Biochemist: The target is the ferric uptake regulation protein from Pseudomonadota.

Target sequence: MIKLTAQRQAILDMINASDRHWDADELARSLSDNGQPIGIATVYRGLATLEAAGLIESIQLADKKRYERADKAHHDHMICTVCGDIEEFAHAKIESLQLSVAAEKGFTVTGHQLVMFGLCERCSQGEQK

Starting binder: NFLDYLERALRARLSSAESLRRLRRFMRYFRLRLRKIERYLRAVDEAAGGGESPSTRQIRRILERKRDQLLDEAAYQGPVALAEMLQ

Computed backbone of the complex, before any changes:
């Protein structure tokens, strides 16, 4: 079982305080601003340890991970490539179709992440003018 | 357990071999995810022995909420999956 050291506890508590999606640098900066500075290498190791224990979840964005609390209902993500806003969604038919596709291929699903990249309403209007 | 109950309820609505295979895959998806959470919960139980620290209690509560949410997800998705299996 994972041990929640003071540093791991601080990381977990910060993530669990909101529904925010964190990158490691943002988390380290927020911890420092909150009077609990933790070196960036320790933040990365703490996040990896907490994720491996199932206490936080992550999504992969190109070359970075974002981390969120684990005790939320399953959801997928849409990411604005201009402003970085993340929109959560869930649709039972999408979930069912993913399992159907896997079954057609004989693939055993143990988890999935659906991430769509595009423009939020605000940035889409700005891109046009 | 709840997933066994859910499978029996959904199975009662199906007759074709294809639909029953789809049901087994639907149930396996949730059982594999549940097994992972239950493994973590067993590790918490083993570490706790006769009593729990506040930190261990927090870990248990997070994992129990994940388990409950997974079961709610299965219950919510069951009717949708059934409709797909009958098409």
């Amino acid at each position: 079982m994972i041990k929640l050291t003071a540093q791991r506890q601080a990381i977990l508590d910060m993530i669990n305080a909101s529904d925010r999606h964190w990158d490691a640098d943002e988390l380290a900066r927020s911890l420092s601003d909150n009077g609990q500075p933790i070196g960036i290498a320790t933040v990365y190791r703490g996040l990896a340890t907490l994720e491996a224990a199932g206490l936080i979840e992550s999504i992969q964005l190109a070359d970075k991970k974002r981390y969120e609390r684990a005790d939320k209902a399953h959801h997928d993500h849409m990411i604005c490539t201009v402003c970085g806003d993340i929109e959560e969604f869930a649709h039972a038919k999408i979930e069912s179709l993913q399992l159907s596709v896997a079954a057609e291929k004989g693939f055993t699903v143990t988890g999935h992440q659906l991430v769509m990249f595009g423009l939020c309403e605000r940035c889409s209007q700005g891109e046009q003018k | 357990n709840f997933l066994d109950y859910l499978e029996r309820a959904l199975r009662a609505r199906l007759s074709s071999a294809e639909s029953l295979r789809r049901l087994r895959r639907f149930m396996r998806y949730f059982r594999l995810r549940l097994r992972k959470i239950e493994r973590y919960l067993r590790a918490v139980d083993e570490a706790a022995g006769g009593g729990e620290s506040p930190s261990t209690r927090q870990i248990r509560r997070i994992l129990e909420r994940k388990r409950d949410q997974l079961l709610d997800e299965a219950a919510y998705q069951g009717p949708v999956a059934l409709a797909e299996m009958l098409q």

Structural biologist: Every structure and outcome here comes from computational prediction, and none is measured.

Biochemist: The first candidate is Q77H, in the binder's third helix, where Q77 rests against target E95. Is the target predicted to be bound less tightly?

Structural biologist: Yes, less tightly. The histidine touches target A92 and E95, but binder Y29 loses its hydrogen bond to target H112. The rigid ring may shift the fit.

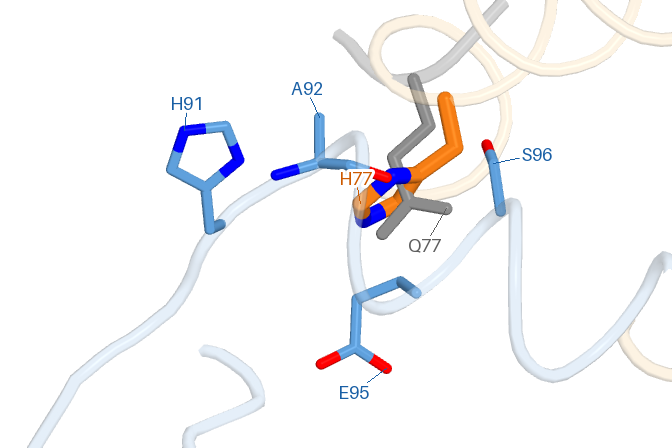
Q77H near target H91, A92, E95 and S96, with the old side chain gray, the new one orange and target residues blue. Each close-up shows one of several predicted models, with close polar atoms joined by dashes; the text goes by what most predictions agree on, which may be fewer bonds.

Biochemist: Binder K66, also in helix 3, forms a salt bridge with target E57, hydrogen-bonds to the G54 backbone and touches A70 and D71. Is K66S predicted to bind worse than the current lead?

Structural biologist: Yes, far worse, with no reliable bound arrangement. Serine presumably lacks both the reach and the charge for those interactions.

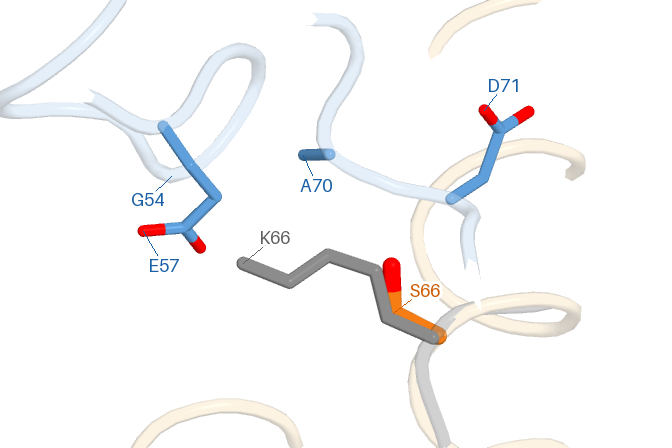
K66S overlaid on the earlier design's pose, with target G54, E57, A70 and D71.

Biochemist: Near the binder's C-terminus, E84 only grazes target K93, S96 and L97. Which direction does predicted binding move with E84T?

Structural biologist: Sharply downward, and the binder has no convincing placement. Such faint contacts don't explain so large a loss.

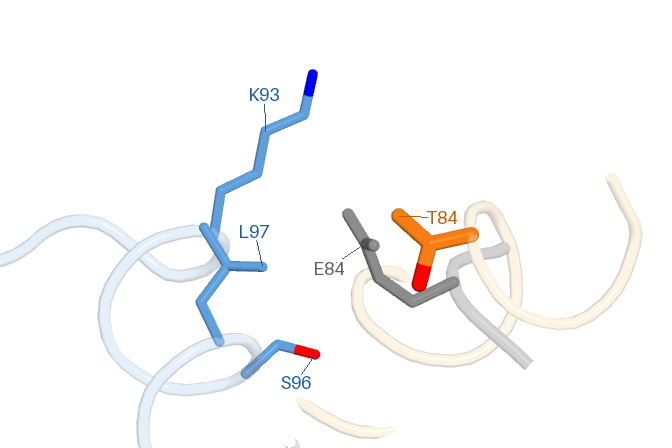
E84T overlaid on the earlier design's pose, with target K93, S96 and L97.

Biochemist: In helix 2, binder Y29 lies against target L99 and V109 and hydrogen-bonds to H112. Should we expect a looser hold after Y29W?

Structural biologist: Yes, much looser, with no dependable docking. Tryptophan lacks the hydroxyl, and its larger ring may not fit this patch.

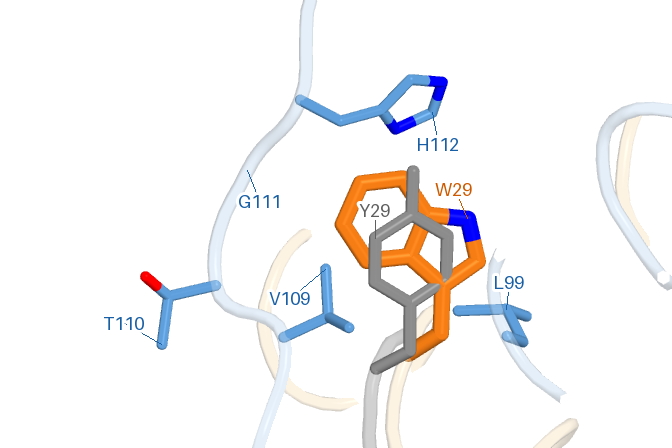
Y29W with target L99, V109, T110, G111 and H112.

Biochemist: Its neighbor R28 leans on target T108. Is R28V a worse binder in the prediction?

Structural biologist: No, they're comparable, so the lead stays. Valine hardly reaches T108, while binder F26 settles against target L99. Arginine's length and charge seem dispensable.

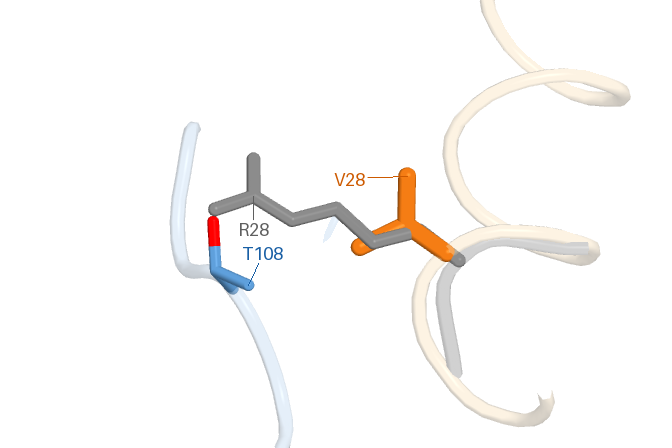
R28V beside target T108.

Biochemist: Binder E73, in helix 3, touches target H74 and sits near the similarly negative E95. Where does computed binding go with E73L?

Structural biologist: Steeply downward, leaving no trustworthy complex. Removing a possible repulsion looks attractive, but this spot may need a polar side chain. The contacts don't settle it.

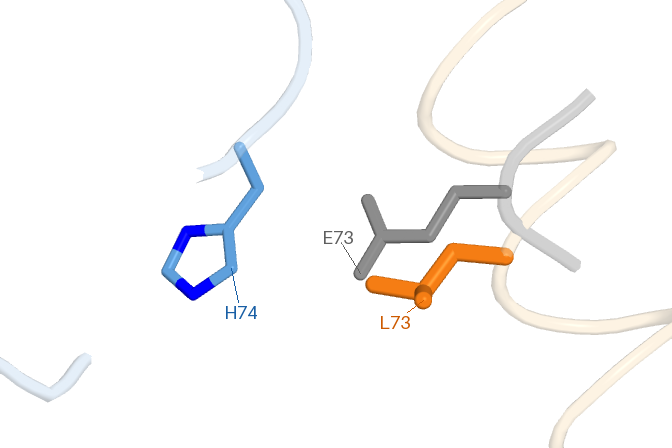
E73L beside target H74.

Biochemist: Binder F26, in helix 2, just brushes target L99. Is the modelled grip weaker after F26D?

Structural biologist: Yes, far weaker, and the binder's position becomes uncertain. Aspartate brings charge to a greasy spot, and losing the ring might also disturb the binder's own core.

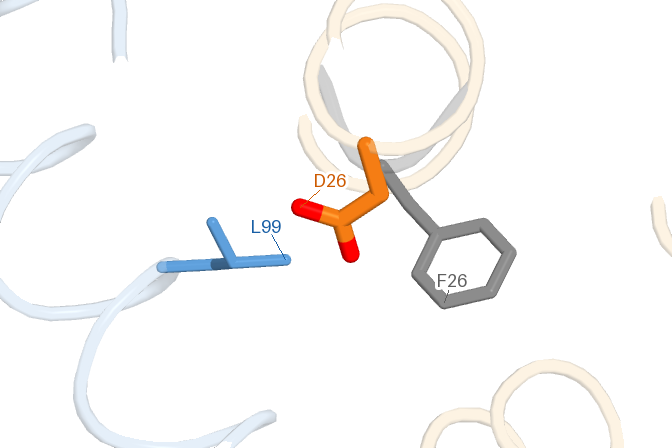
F26D overlaid on the earlier design's pose, with target L99.

Biochemist: Back to binder K66, with its bonds to target E57 and G54. Is K66F expected to be worse than the current lead?

Structural biologist: Yes, much worse, again without a credible binding mode. Neither a small polar residue nor a bulky aromatic replaces lysine, which suggests its positive, hydrogen-bonding tip matters.

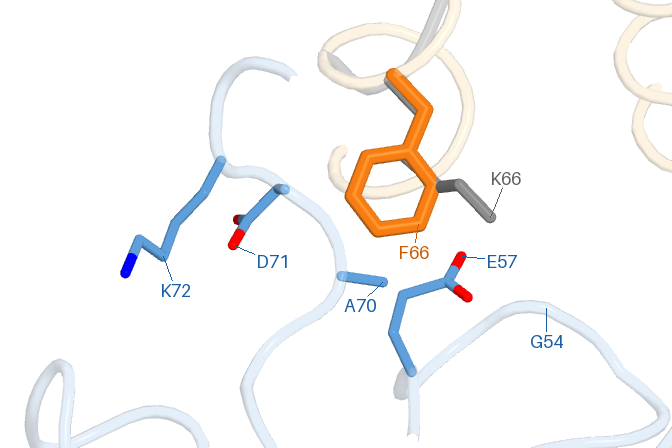
K66F overlaid on the earlier design's pose, with target G54, E57, A70, D71 and K72.

Biochemist: Binder L63, in helix 3, nestles against target L55. Which way does L63I move predicted binding?

Structural biologist: Nowhere; it stays about flat, and L63 remains. Isoleucine still meets L55, while binder F26 and Y40 gain contact with target L99 and G54, respectively. Either hydrophobic shape apparently serves.

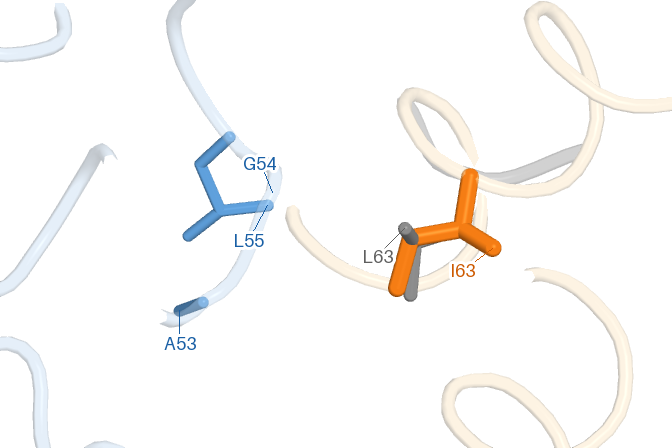
L63I with target A53, G54 and L55.

Biochemist: In helix 2, binder Y40 hydrogen-bonds to the target's A52 backbone and covers A53. Is the target predicted to be held less tightly after Y40F?

Structural biologist: No, about equally tightly, so the lead is unchanged. Phenylalanine loses the bond but lies against target A53 and G54, which may compensate.

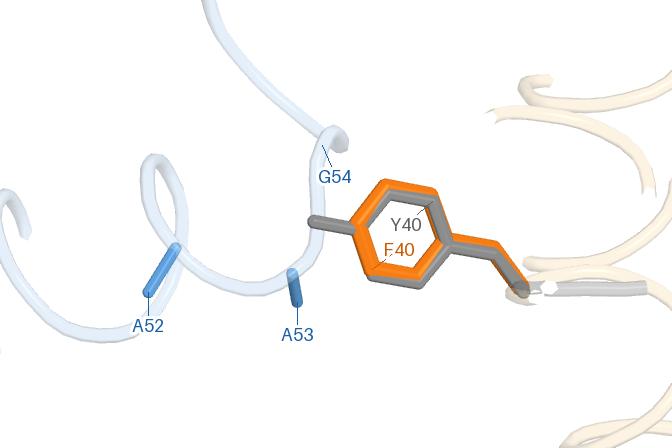
Y40F with target A52, A53 and G54.

Biochemist: Binder Q69, in helix 3, presses against target D71 and K72 and hydrogen-bonds to their backbone. Is Q69E computed to bind worse?

Structural biologist: Yes, worse. Glutamate touches target K72 and A73, but the backbone bonds vanish. Binder E84 gains contact with target L97, and binder V44 leaves target M1. The likely problem is trading a hydrogen-bond donor for a negative charge near D71.

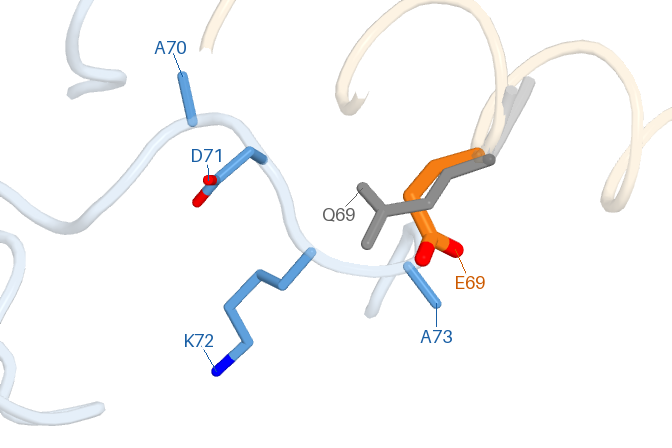
Q69E with target A70, D71, K72 and A73.

Biochemist: Earlier in helix 3, binder Q58 hydrogen-bonds to target Q9 and D13. Which direction does modelled binding take with Q58R?

Structural biologist: Downward. Arginine forms a salt bridge with D13 but drops the Q9 bond, and binder S55 loses target L4. The smaller amide seems to fit better than a long, charged chain.

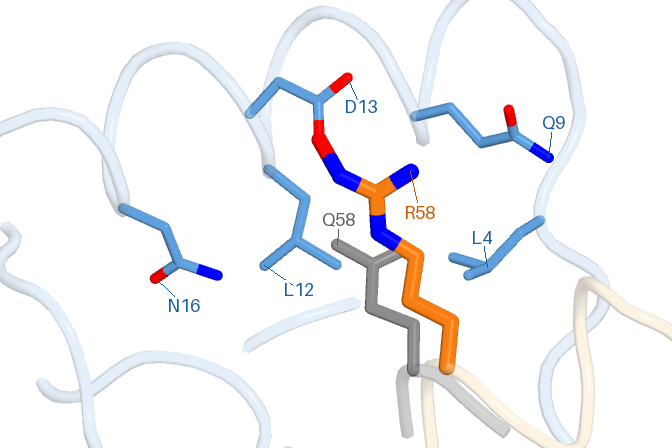
Q58R with target L4, Q9, L12, D13 and N16.

Biochemist: Binder E84 again, lightly touching target K93, S96 and L97. Is a weaker hold expected after E84R?

Structural biologist: Yes, far weaker, with no well-defined complex. Repulsion from K93 is conceivable, but wouldn't account for neutral threonine's similar result, so the cause stays unclear.

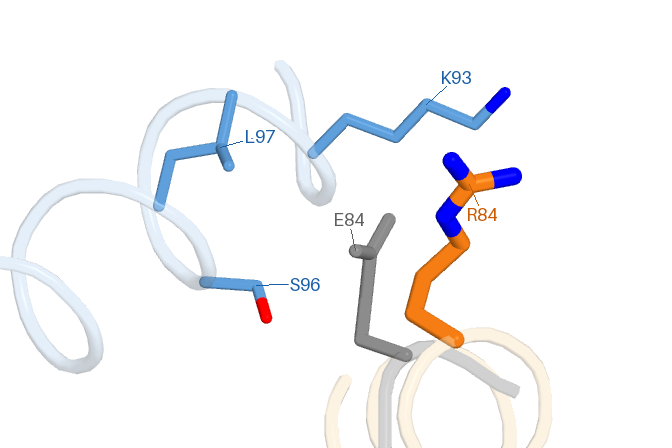
E84R overlaid on the earlier design's pose, with target K93, S96 and L97.

Biochemist: Q69N shortens the binder glutamine that bonds to the target's D71 and K72 backbone. Is it predicted to be worse than the current lead?

Structural biologist: No, it's better, and becomes the current lead. Asparagine keeps those bonds and now rests against target A73 instead of D71 and K72. Unlike glutamate, it retains the amide donor, and its shorter reach probably fits this loop more neatly.

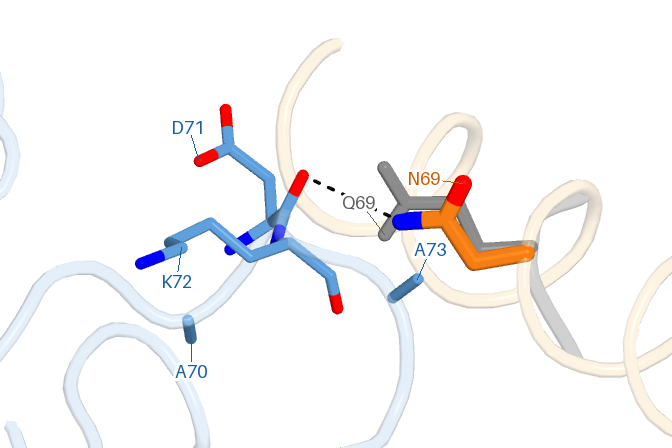
Q69N with target A70, D71, K72 and A73.

Biochemist: On that lead, Y40R replaces the binder tyrosine that bonds to target A52 and covers A53. Where does predicted binding move?

Structural biologist: Upward, so the current lead now carries Q69N+Y40R. Arginine keeps the A53 contact and hydrogen-bonds to the backbone of both A52 and A53. Its positive tip plausibly suits the exposed carbonyls at the end of that target helix better than either aromatic does.

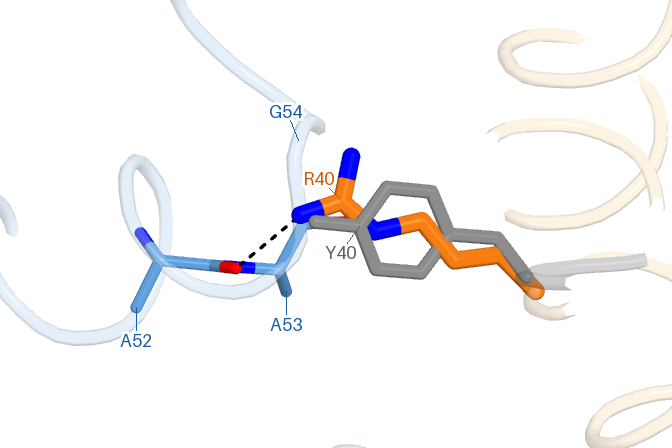
Y40R with target A52, A53 and G54.

Biochemist: Binder R22, in helix 2, hydrogen-bonds to target S100 in the starting design but has no consistent partner in the current lead. Is the computed hold looser after R22Q?

Structural biologist: No, about the same, and R22 stays. Glutamine finds no lasting partner either, so there is probably little to lose.

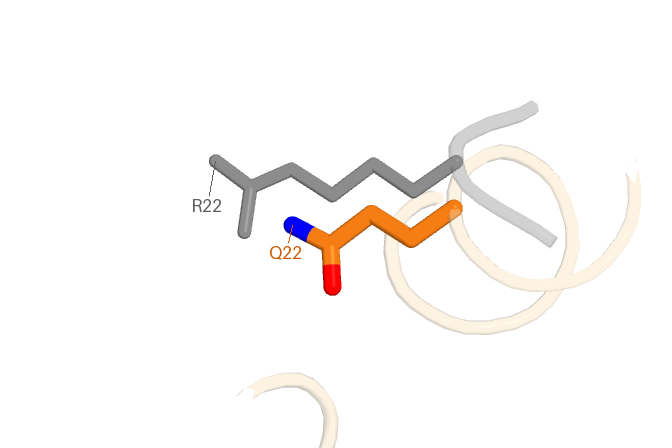
R22Q, with no target residue close enough to be drawn.

Biochemist: In the current lead, binder E84 skims target S96 and L97. Is E84I predicted to bind worse?

Structural biologist: No, they're comparable, so it isn't kept. Isoleucine makes a hydrophobic contact with L97. Negative charge seems unnecessary here, though the threonine and arginine candidates come from an earlier lead, which complicates the comparison.

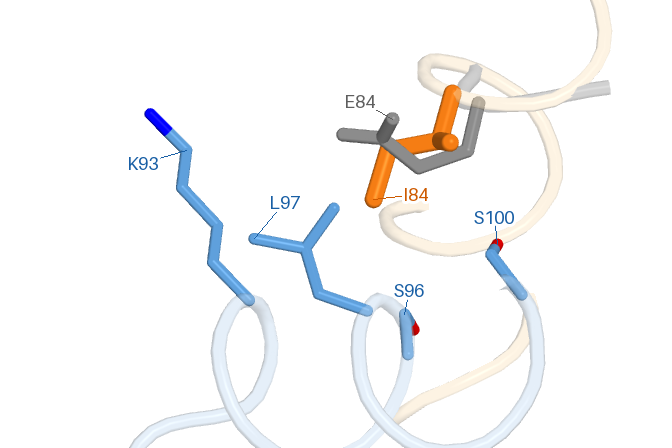
E84I with target K93, S96, L97 and S100.

Biochemist: Which design comes out best overall?

Structural biologist: The one with Y40R+Q69N, predicted to bind far better than the start, with a confidently modelled interface.

Final binder: NFLDYLERALRARLSSAESLRRLRRFMRYFRLRLRKIERRLRAVDEAAGGGESPSTRQIRRILERKRDNLLDEAAYQGPVALAEMLQ

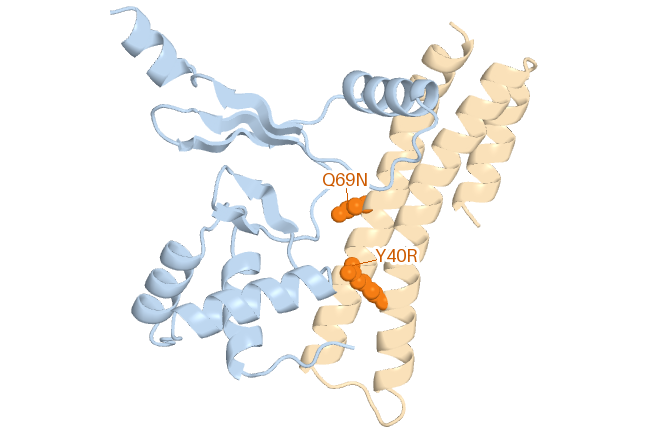
The whole final complex, with the target pale blue, the binder pale orange and the mutated side chains at 40 and 69 as orange spheres.

Biochemist: What does this target want from a binder?

Structural biologist: The predictions favor hydrogen-bond donors aimed at its backbone: arginine at binder position 40 for target A52 and A53, and asparagine at 69 for the D71 loop. They also favor lysine at 66 for target E57 and G54, and glutamine at 58 for target Q9 and D13. Binder R65 adds a salt bridge to target D71, though no mutation tests it.

Hydrophobic contacts accompany these. Binder I59, I62 and L63 gather around target L55, with isoleucine also tolerated at 63. Binder Y29 lies over target L99 and V109, with F26 nearby. Glutamate at 73 and glutamine at 77 are preferred to the replacements tried, while 22 and 28 look more forgiving.

The predictions argue against stripping the charge from 66, enlarging the ring at 29, putting an acid at 26 or 69, and using arginine at 58, leucine at 73 or histidine at 77. They also disfavor threonine or arginine at 84, where even a faint contact doesn't make a position safe to change.